# Reading a nanobody interface with a KOW domain-containing protein

The starting design is a nanobody that lays its CDR3 loop along a strand of its target, a KOW domain-containing protein from Anaerolineae. Binding effects here come from structure-based predictions, not measurements.

Target: MSTYTPQVGDVIKMRSWHGIVLDIFRSDANKTVLQVQTVRNIFRKLGPELIEVDLAPEHIAPATLEDLHREIALHREMQENALQQFISQAAESSTLSVSEKVLEV

Starting nanobody: QVQLQESGGGLVQAGGSLRLSCAASGRTGSIDFVGWFRQAPGKEREFVAAIAWSGDSSYDADSVKGRFAISRDNAKNTVYLQMNSLKPEDTAVYYCAANDDGFLSLTDFGWGYWGQGTQVTVSS

Backbone model:
């Protein structure tokens, strides 16, 4: 049975999201804590997350730079799609509004 | 889909004790961890303690180690925070939180479900 021990600089995954291990330290409670810059927090403009791993180490696994890039691309696509949907809704509302004004005259 | 309700806050003298309760309802089978955060006036919300939903392991923040104890009642879907040897610096709004991420985040933005908070005031 193999185990994964995170190292500073590793790309890791945590269920559906990915990050880079920035630091590893022991708390005064003698627990292993990872400081992880997650992709999701980059897009939220938030700092690194602190993850205690001793209670559930099996939920953290190694990942690749390609996995990281794939999640980044997904976030960019989601943002672009939301913007296009907003623009399309505004354009349709504007067109409908103009048509209604013409008919009322 | 998970609702959390805190109770047990109040005013207590320094050196005293309080027990906070967090009752979970809804889709509780998806919960991985339940924890407590607190926010003092003018400060960021900080991690206090957490317990695995199974009830077999827990983590306490260094600032409360030896004074606070988190526990779970298997029969009641309820998590408790026993707070002993309270100090004025423990004065804060205490929040119950839950996550289904599969691991323990010590930062508040890693938790998806939150209670309304309960005020704890420790007077000298």

Numbering runs sequentially along each chain, not by an antibody scheme. Binder Leu104 and Leu106 form backbone hydrogen bonds with target Glu52 and Leu50, while binder Phe103 rests against target Met14, Trp17 and Ile51. Binder Asp32 and Asp101 make salt bridges with target Arg15 and Arg40, respectively. Each mutant is built on and compared with the reference, the best design so far.

## S57L

Q: Is S57L predicted to strengthen or weaken the complex?

A: It weakens the modelled complex greatly. Binder Ser57, in CDR2, sits against Leu55 in a target loop. A second leucine might seem a natural partner, but the mutant cannot be placed reliably on the target. There may be too little room for it.

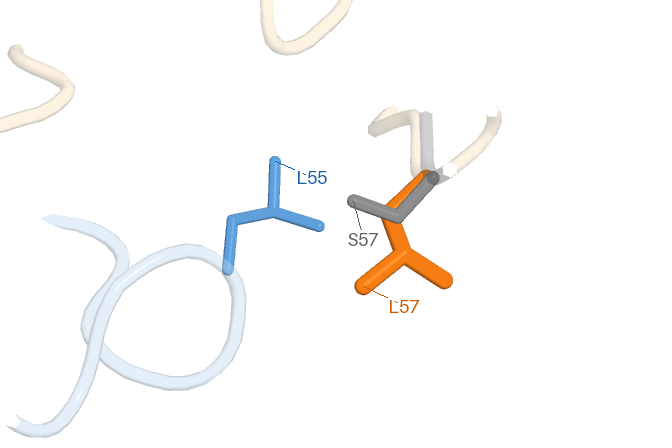
S57L beside target Leu55, with the old side chain in gray, the new one in orange and target residues in blue. Here and below, any dashes link polar atoms that lie close in one sampled model; the text counts only contacts that most of the models share.

## G102S

Q: Would G102S hurt how this binder sticks?

A: Yes, it is predicted to hurt badly. The backbone of binder Gly102, in CDR3, hydrogen bonds to target His59, and with serine no dependable binding mode emerges. Glycine fits tight spaces and allows unusual backbone angles, and either could matter here.

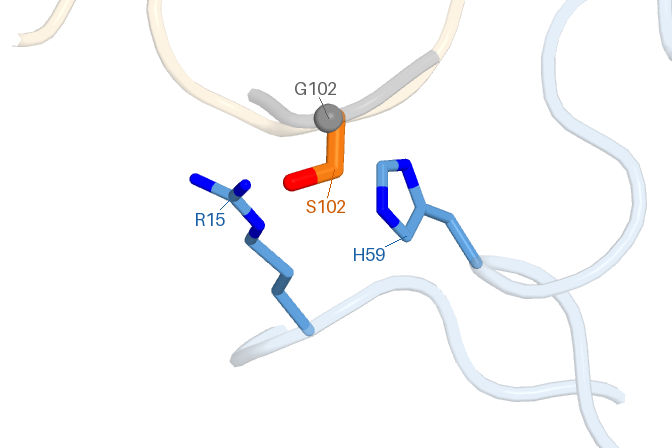
G102S laid onto the earlier design's pose, near target Arg15 and His59.

## D101M/F109L

Q: With D101M/F109L, would the binder hold on more firmly?

A: No, far less firmly in the prediction. In CDR3, Asp101 touches target Trp17 and pairs with Arg40, while Phe109 covers target Asn41, Leu46, Pro48 and Glu49. The mutant gives up both a charge and an aromatic ring, and its placement becomes uncertain. Either loss could be responsible.

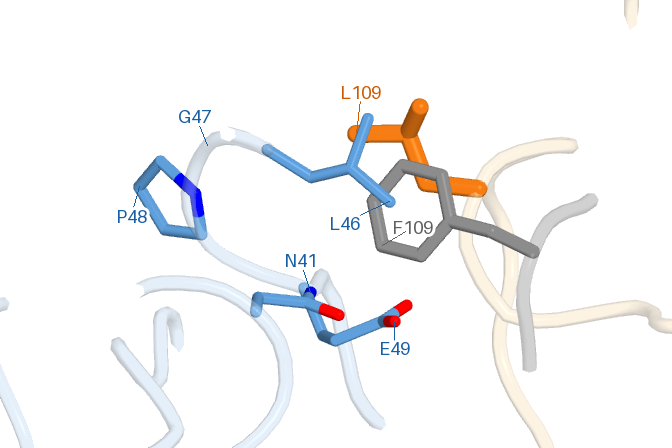
The F109L substitution, with target Asn41 and Leu46 through Glu49.

## G55K

Q: Does the G55K mutant bind more tightly or more loosely than the reference?

A: More tightly, the prediction says. Binder Gly55, in CDR2, has no lasting contact with the target. Lysine reaches across to hydrogen bond with the backbone of target Leu55 and form a salt bridge with Glu58, which plausibly explains the gain. Elsewhere, binder Ser105 gains a hydrogen bond to target Glu49, and binder Leu106 loses contact with target Glu52. G55K is carried forward.

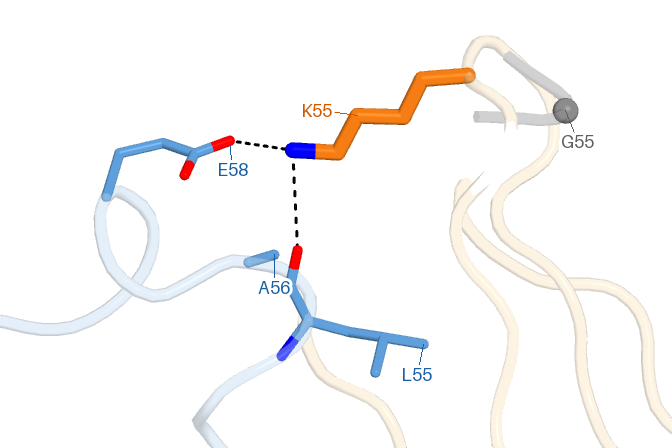
G55K near target Leu55, Ala56 and Glu58, with the old binder laid onto the new pose.

## L106I

Q: Could L106I cost the binder some grip?

A: Yes, the predicted grip loosens sharply. Like leucine, isoleucine at this CDR3 position touches target Val33 and Leu50 and keeps the backbone bond to Leu50. The contacts therefore do not explain the drop, though branching closer to the backbone may subtly spoil the fit.

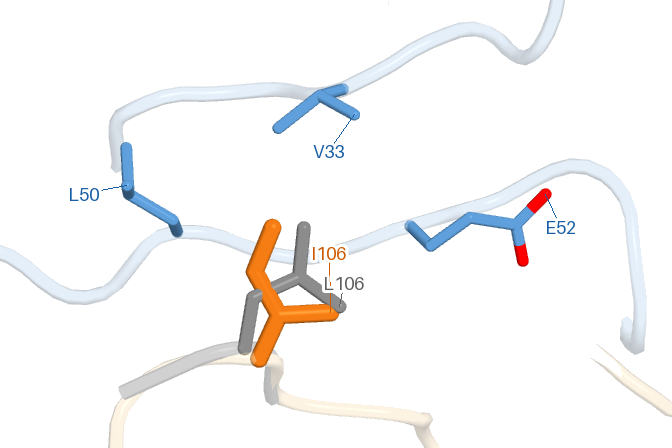
L106I beside target Val33, Leu50 and Glu52.

## F33M/G102A

Q: Does F33M/G102A strengthen or weaken the modelled complex?

A: It is predicted to weaken it substantially. Binder Met33, in CDR1, meets target Leu55 just as phenylalanine does. Binder Ala102 keeps the backbone bond to target His59 and adds contact with Arg15 and His59. The contacts offer no clear cause. G102S makes the glycine substitution a suspect, but F33M may contribute too.

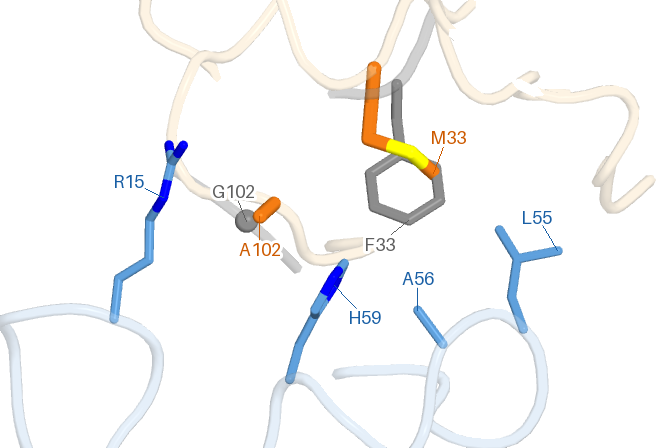
F33M/G102A with target Arg15, Leu55, Ala56 and His59.

## S57W

Q: Would S57W harm the binder's attachment?

A: Yes, the predicted harm is severe. Tryptophan replaces the small CDR2 serine next to target Leu55, and the mutant finds no convincing position on the target. Together with S57L, this suggests that the site accommodates large hydrophobic side chains poorly.

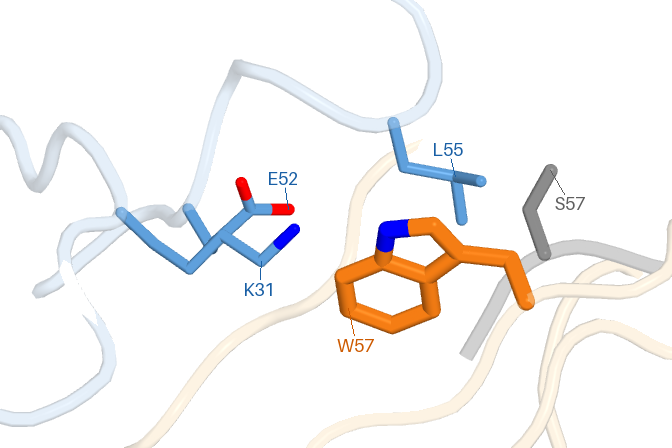
S57W near target Lys31, Glu52 and Leu55.

## L106R/F109M

Q: If the binder carried L106R/F109M, would its hold be firmer?

A: No, the computed hold is much weaker. Binder Leu106 lies against target Val33 and Leu50, and binder Phe109 against the stretch from target Leu46 to Glu49. How the mutant sits is unclear. Arginine would bring charge to a greasy patch and methionine lacks a flat ring, but their effects cannot be separated.

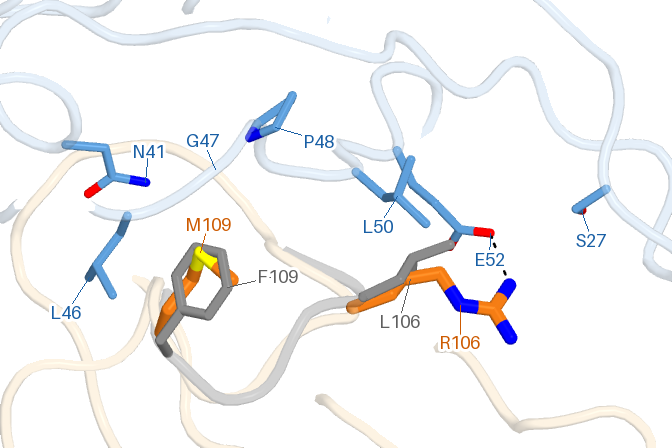
L106R/F109M with target residues including Leu46, Pro48, Leu50 and Glu52.

## F103V/L104V

Q: Is F103V/L104V tighter or looser than the reference?

A: Tighter, as modelled. In the reference, binder Phe103 touches target Met14 and Ile51, and valine keeps both while also meeting Trp17. Binder Val104 retains leucine's backbone bond and contact with target Glu52 and adds Leu55. New hydrogen bonds link binder Asp101 to target Trp17 and binder Ser105 to target Leu50, and binder Phe109 regains target Asn41.

Valine is compact and favors extended backbones, so the pair may seat CDR3 better along the target strand. Both are carried forward, though neither can be credited alone.

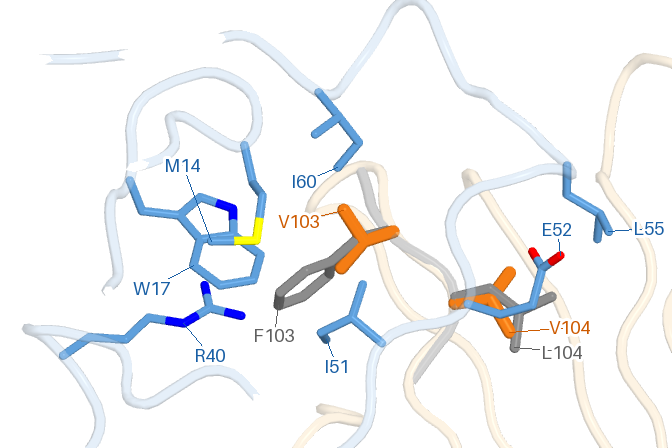
F103V/L104V among target Met14, Trp17, Ile51, Glu52 and Leu55.

## G102Y/V103D

Q: Might G102Y/V103D loosen the grip?

A: Yes, drastically in the prediction. Tyrosine adds bulk where binder Gly102 bonds to target His59. Aspartate puts a charge where binder Val103 nestles among target Met14, Trp17 and Ile51. No trustworthy arrangement of the complex results, and either crowding or buried charge could be why.

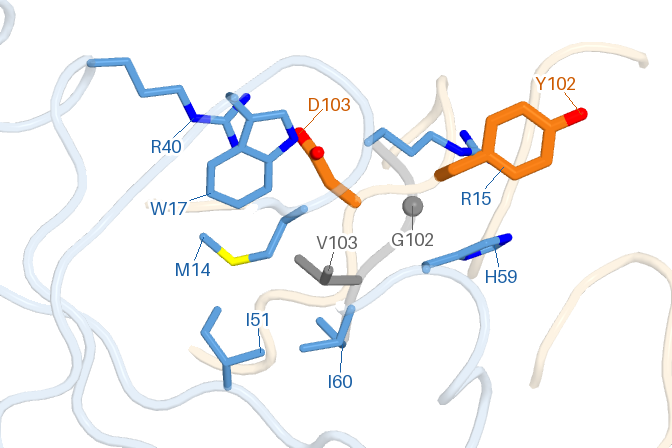
G102Y/V103D laid onto the earlier design's pose, near target Met14, Trp17, Ile51 and His59.

## S105Y

Q: Does S105Y make for a stronger or weaker complex?

A: A stronger one, by prediction. Binder Ser105 hydrogen bonds to target Glu49 and the backbone of Leu50. Tyrosine trades those for hydrogen bonds to target Trp17 and Arg40, and lays its ring against Trp17, Glu49 and Ile51. It appears to suit a site that is partly greasy and partly polar.

Its neighbors adjust too. Binder Asp101 leaves target Trp17 and bonds to Ser16, binder Asp100 gains a backbone bond to target Arg15, and binder Thr107 bonds to target Glu49. S105Y joins the reference.

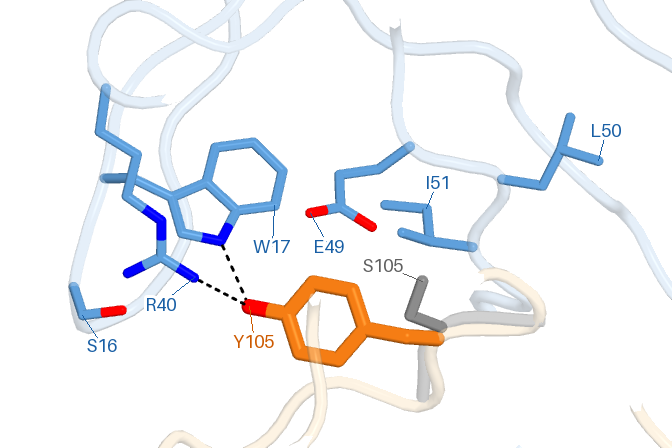
S105Y with target Trp17, Arg40, Glu49, Leu50 and Ile51.

## T107S

Q: Would T107S hurt the interaction?

A: Yes, it is predicted to hurt. Binder Thr107, in CDR3, rests against target Glu49 and Leu50 and hydrogen bonds to both. Serine only grazes them, and binder Phe109 also loses target Pro48. Since serine keeps the hydroxyl, threonine's methyl group probably supplies packing and helps aim those bonds.

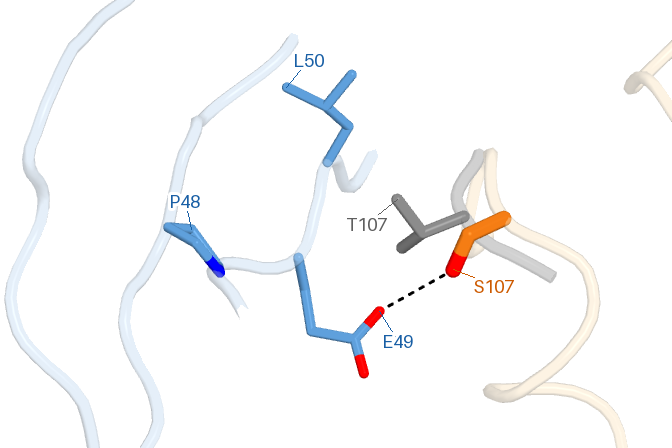
T107S beside target Pro48, Glu49 and Leu50.

## Y105F

Q: Would a binder with Y105F hold the target more firmly?

A: No, less firmly in the model. The ring still meets target Trp17, Glu49 and Ile51, but the hydrogen bonds to Trp17 and Arg40 vanish with the hydroxyl. Binder Asp100 and Asp101 also lose their bonds to target Arg15 and Ser16, and nearby packing shifts. The hydroxyl thus seems to be part of tyrosine's advantage.

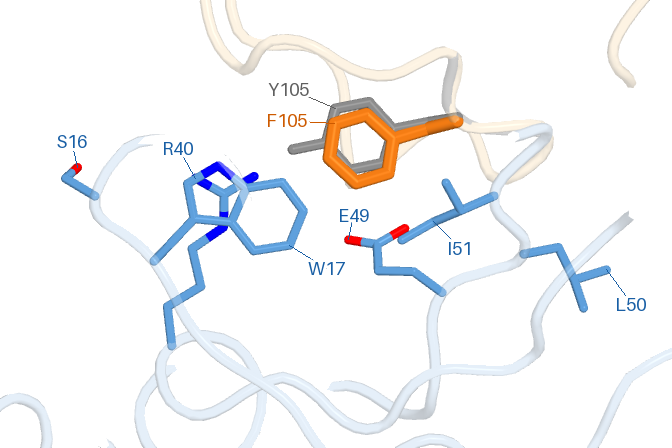
Y105F with target Ser16, Trp17, Arg40, Glu49 and Ile51.

## F109V

Q: Does F109V bind more tightly or more loosely than the reference?

A: Much more loosely, according to the prediction. Binder Phe109 spans target Leu46, Pro48 and Glu49 and makes a backbone bond to Arg44. Valine keeps only Leu46. Binder Tyr59, Lys65 and Val103 each lose a contact as well, suggesting that the broad ring steadies the whole interface.

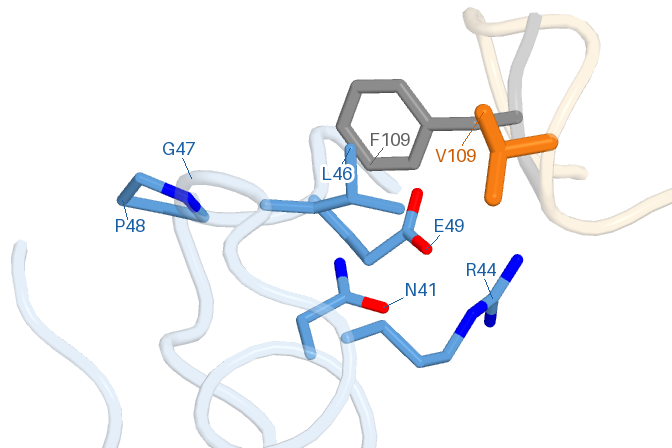
F109V near target Arg44, Leu46, Pro48 and Glu49.

## K55G

Q: Could K55G cost the binder any of its grip?

A: Yes, the computed grip loosens. In this reference, binder Lys55 bonds to the backbone of target Leu55 but no longer pairs with Glu58. Restoring glycine removes that bond, and binder Gly102, Val103 and Thr107 lose interactions with target His59, Trp17 and Leu50, respectively. Lysine apparently helps even without its salt bridge.

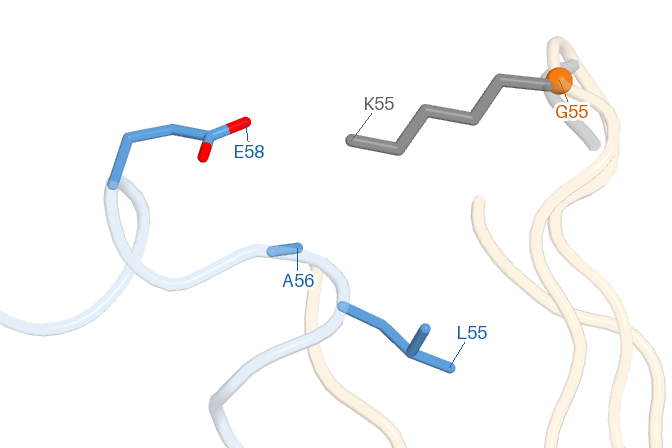
K55G beside target Leu55, Ala56 and Glu58.

## D101I

Q: Does D101I strengthen or weaken binding?

A: Predicted binding weakens steeply. Binder Asp101 hydrogen bonds to target Ser16 and forms a salt bridge with Arg40. Isoleucine's side chain can do neither, and the mutant has no reliable docked position. This spot seems to call for a negative charge, consistent with D101M/F109L.

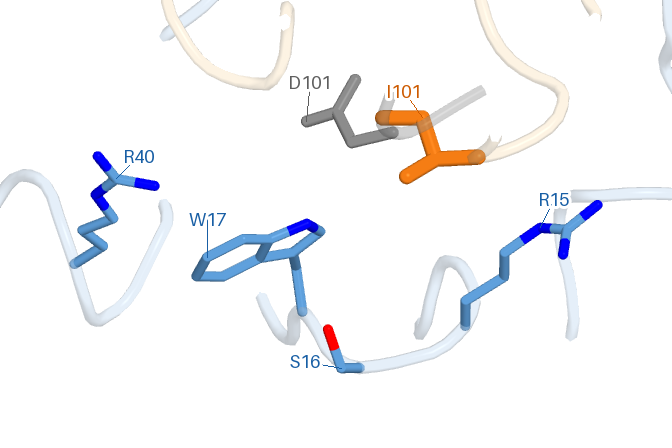
D101I near target Arg15, Ser16, Trp17 and Arg40.

## What this target wants from a binder

The best design overall is G55K/F103V/L104V/S105Y. It is predicted to bind far better than the start, and its interface is modelled with confidence.

Final nanobody: QVQLQESGGGLVQAGGSLRLSCAASGRTGSIDFVGWFRQAPGKEREFVAAIAWSKDSSYDADSVKGRFAISRDNAKNTVYLQMNSLKPEDTAVYYCAANDDGVVYLTDFGWGYWGQGTQVTVSS

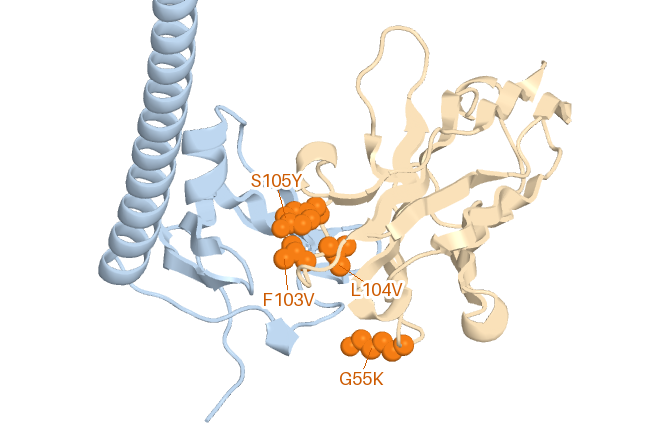
The whole final complex, with the target in pale blue, the binder in pale orange and side chains that differ from the start as orange spheres.

The predictions favor a CDR3 that follows the target strand from Glu49 to Glu52, secured by backbone bonds from binder positions 104 and 106. They favor compact valines at 103 and 104, tested as a pair, with leucine at 106 and threonine at 107. Two binder rings stand out: Tyr105, whose hydroxyl reaches target Trp17 and Arg40, and Phe109, spread over target Leu46, Pro48 and Glu49.

Around this core, they favor an acidic binder residue at 101 facing target Arg40, glycine at 102, and lysine at 55 reaching the target backbone. They argue against large hydrophobic side chains at binder position 57, replacing Gly102, making 101 hydrophobic or shrinking 109. Charges at 103 and 106 look risky, though each appears only in a double mutant. Even swaps as mild as L106I, T107S and Y105F weaken predicted binding.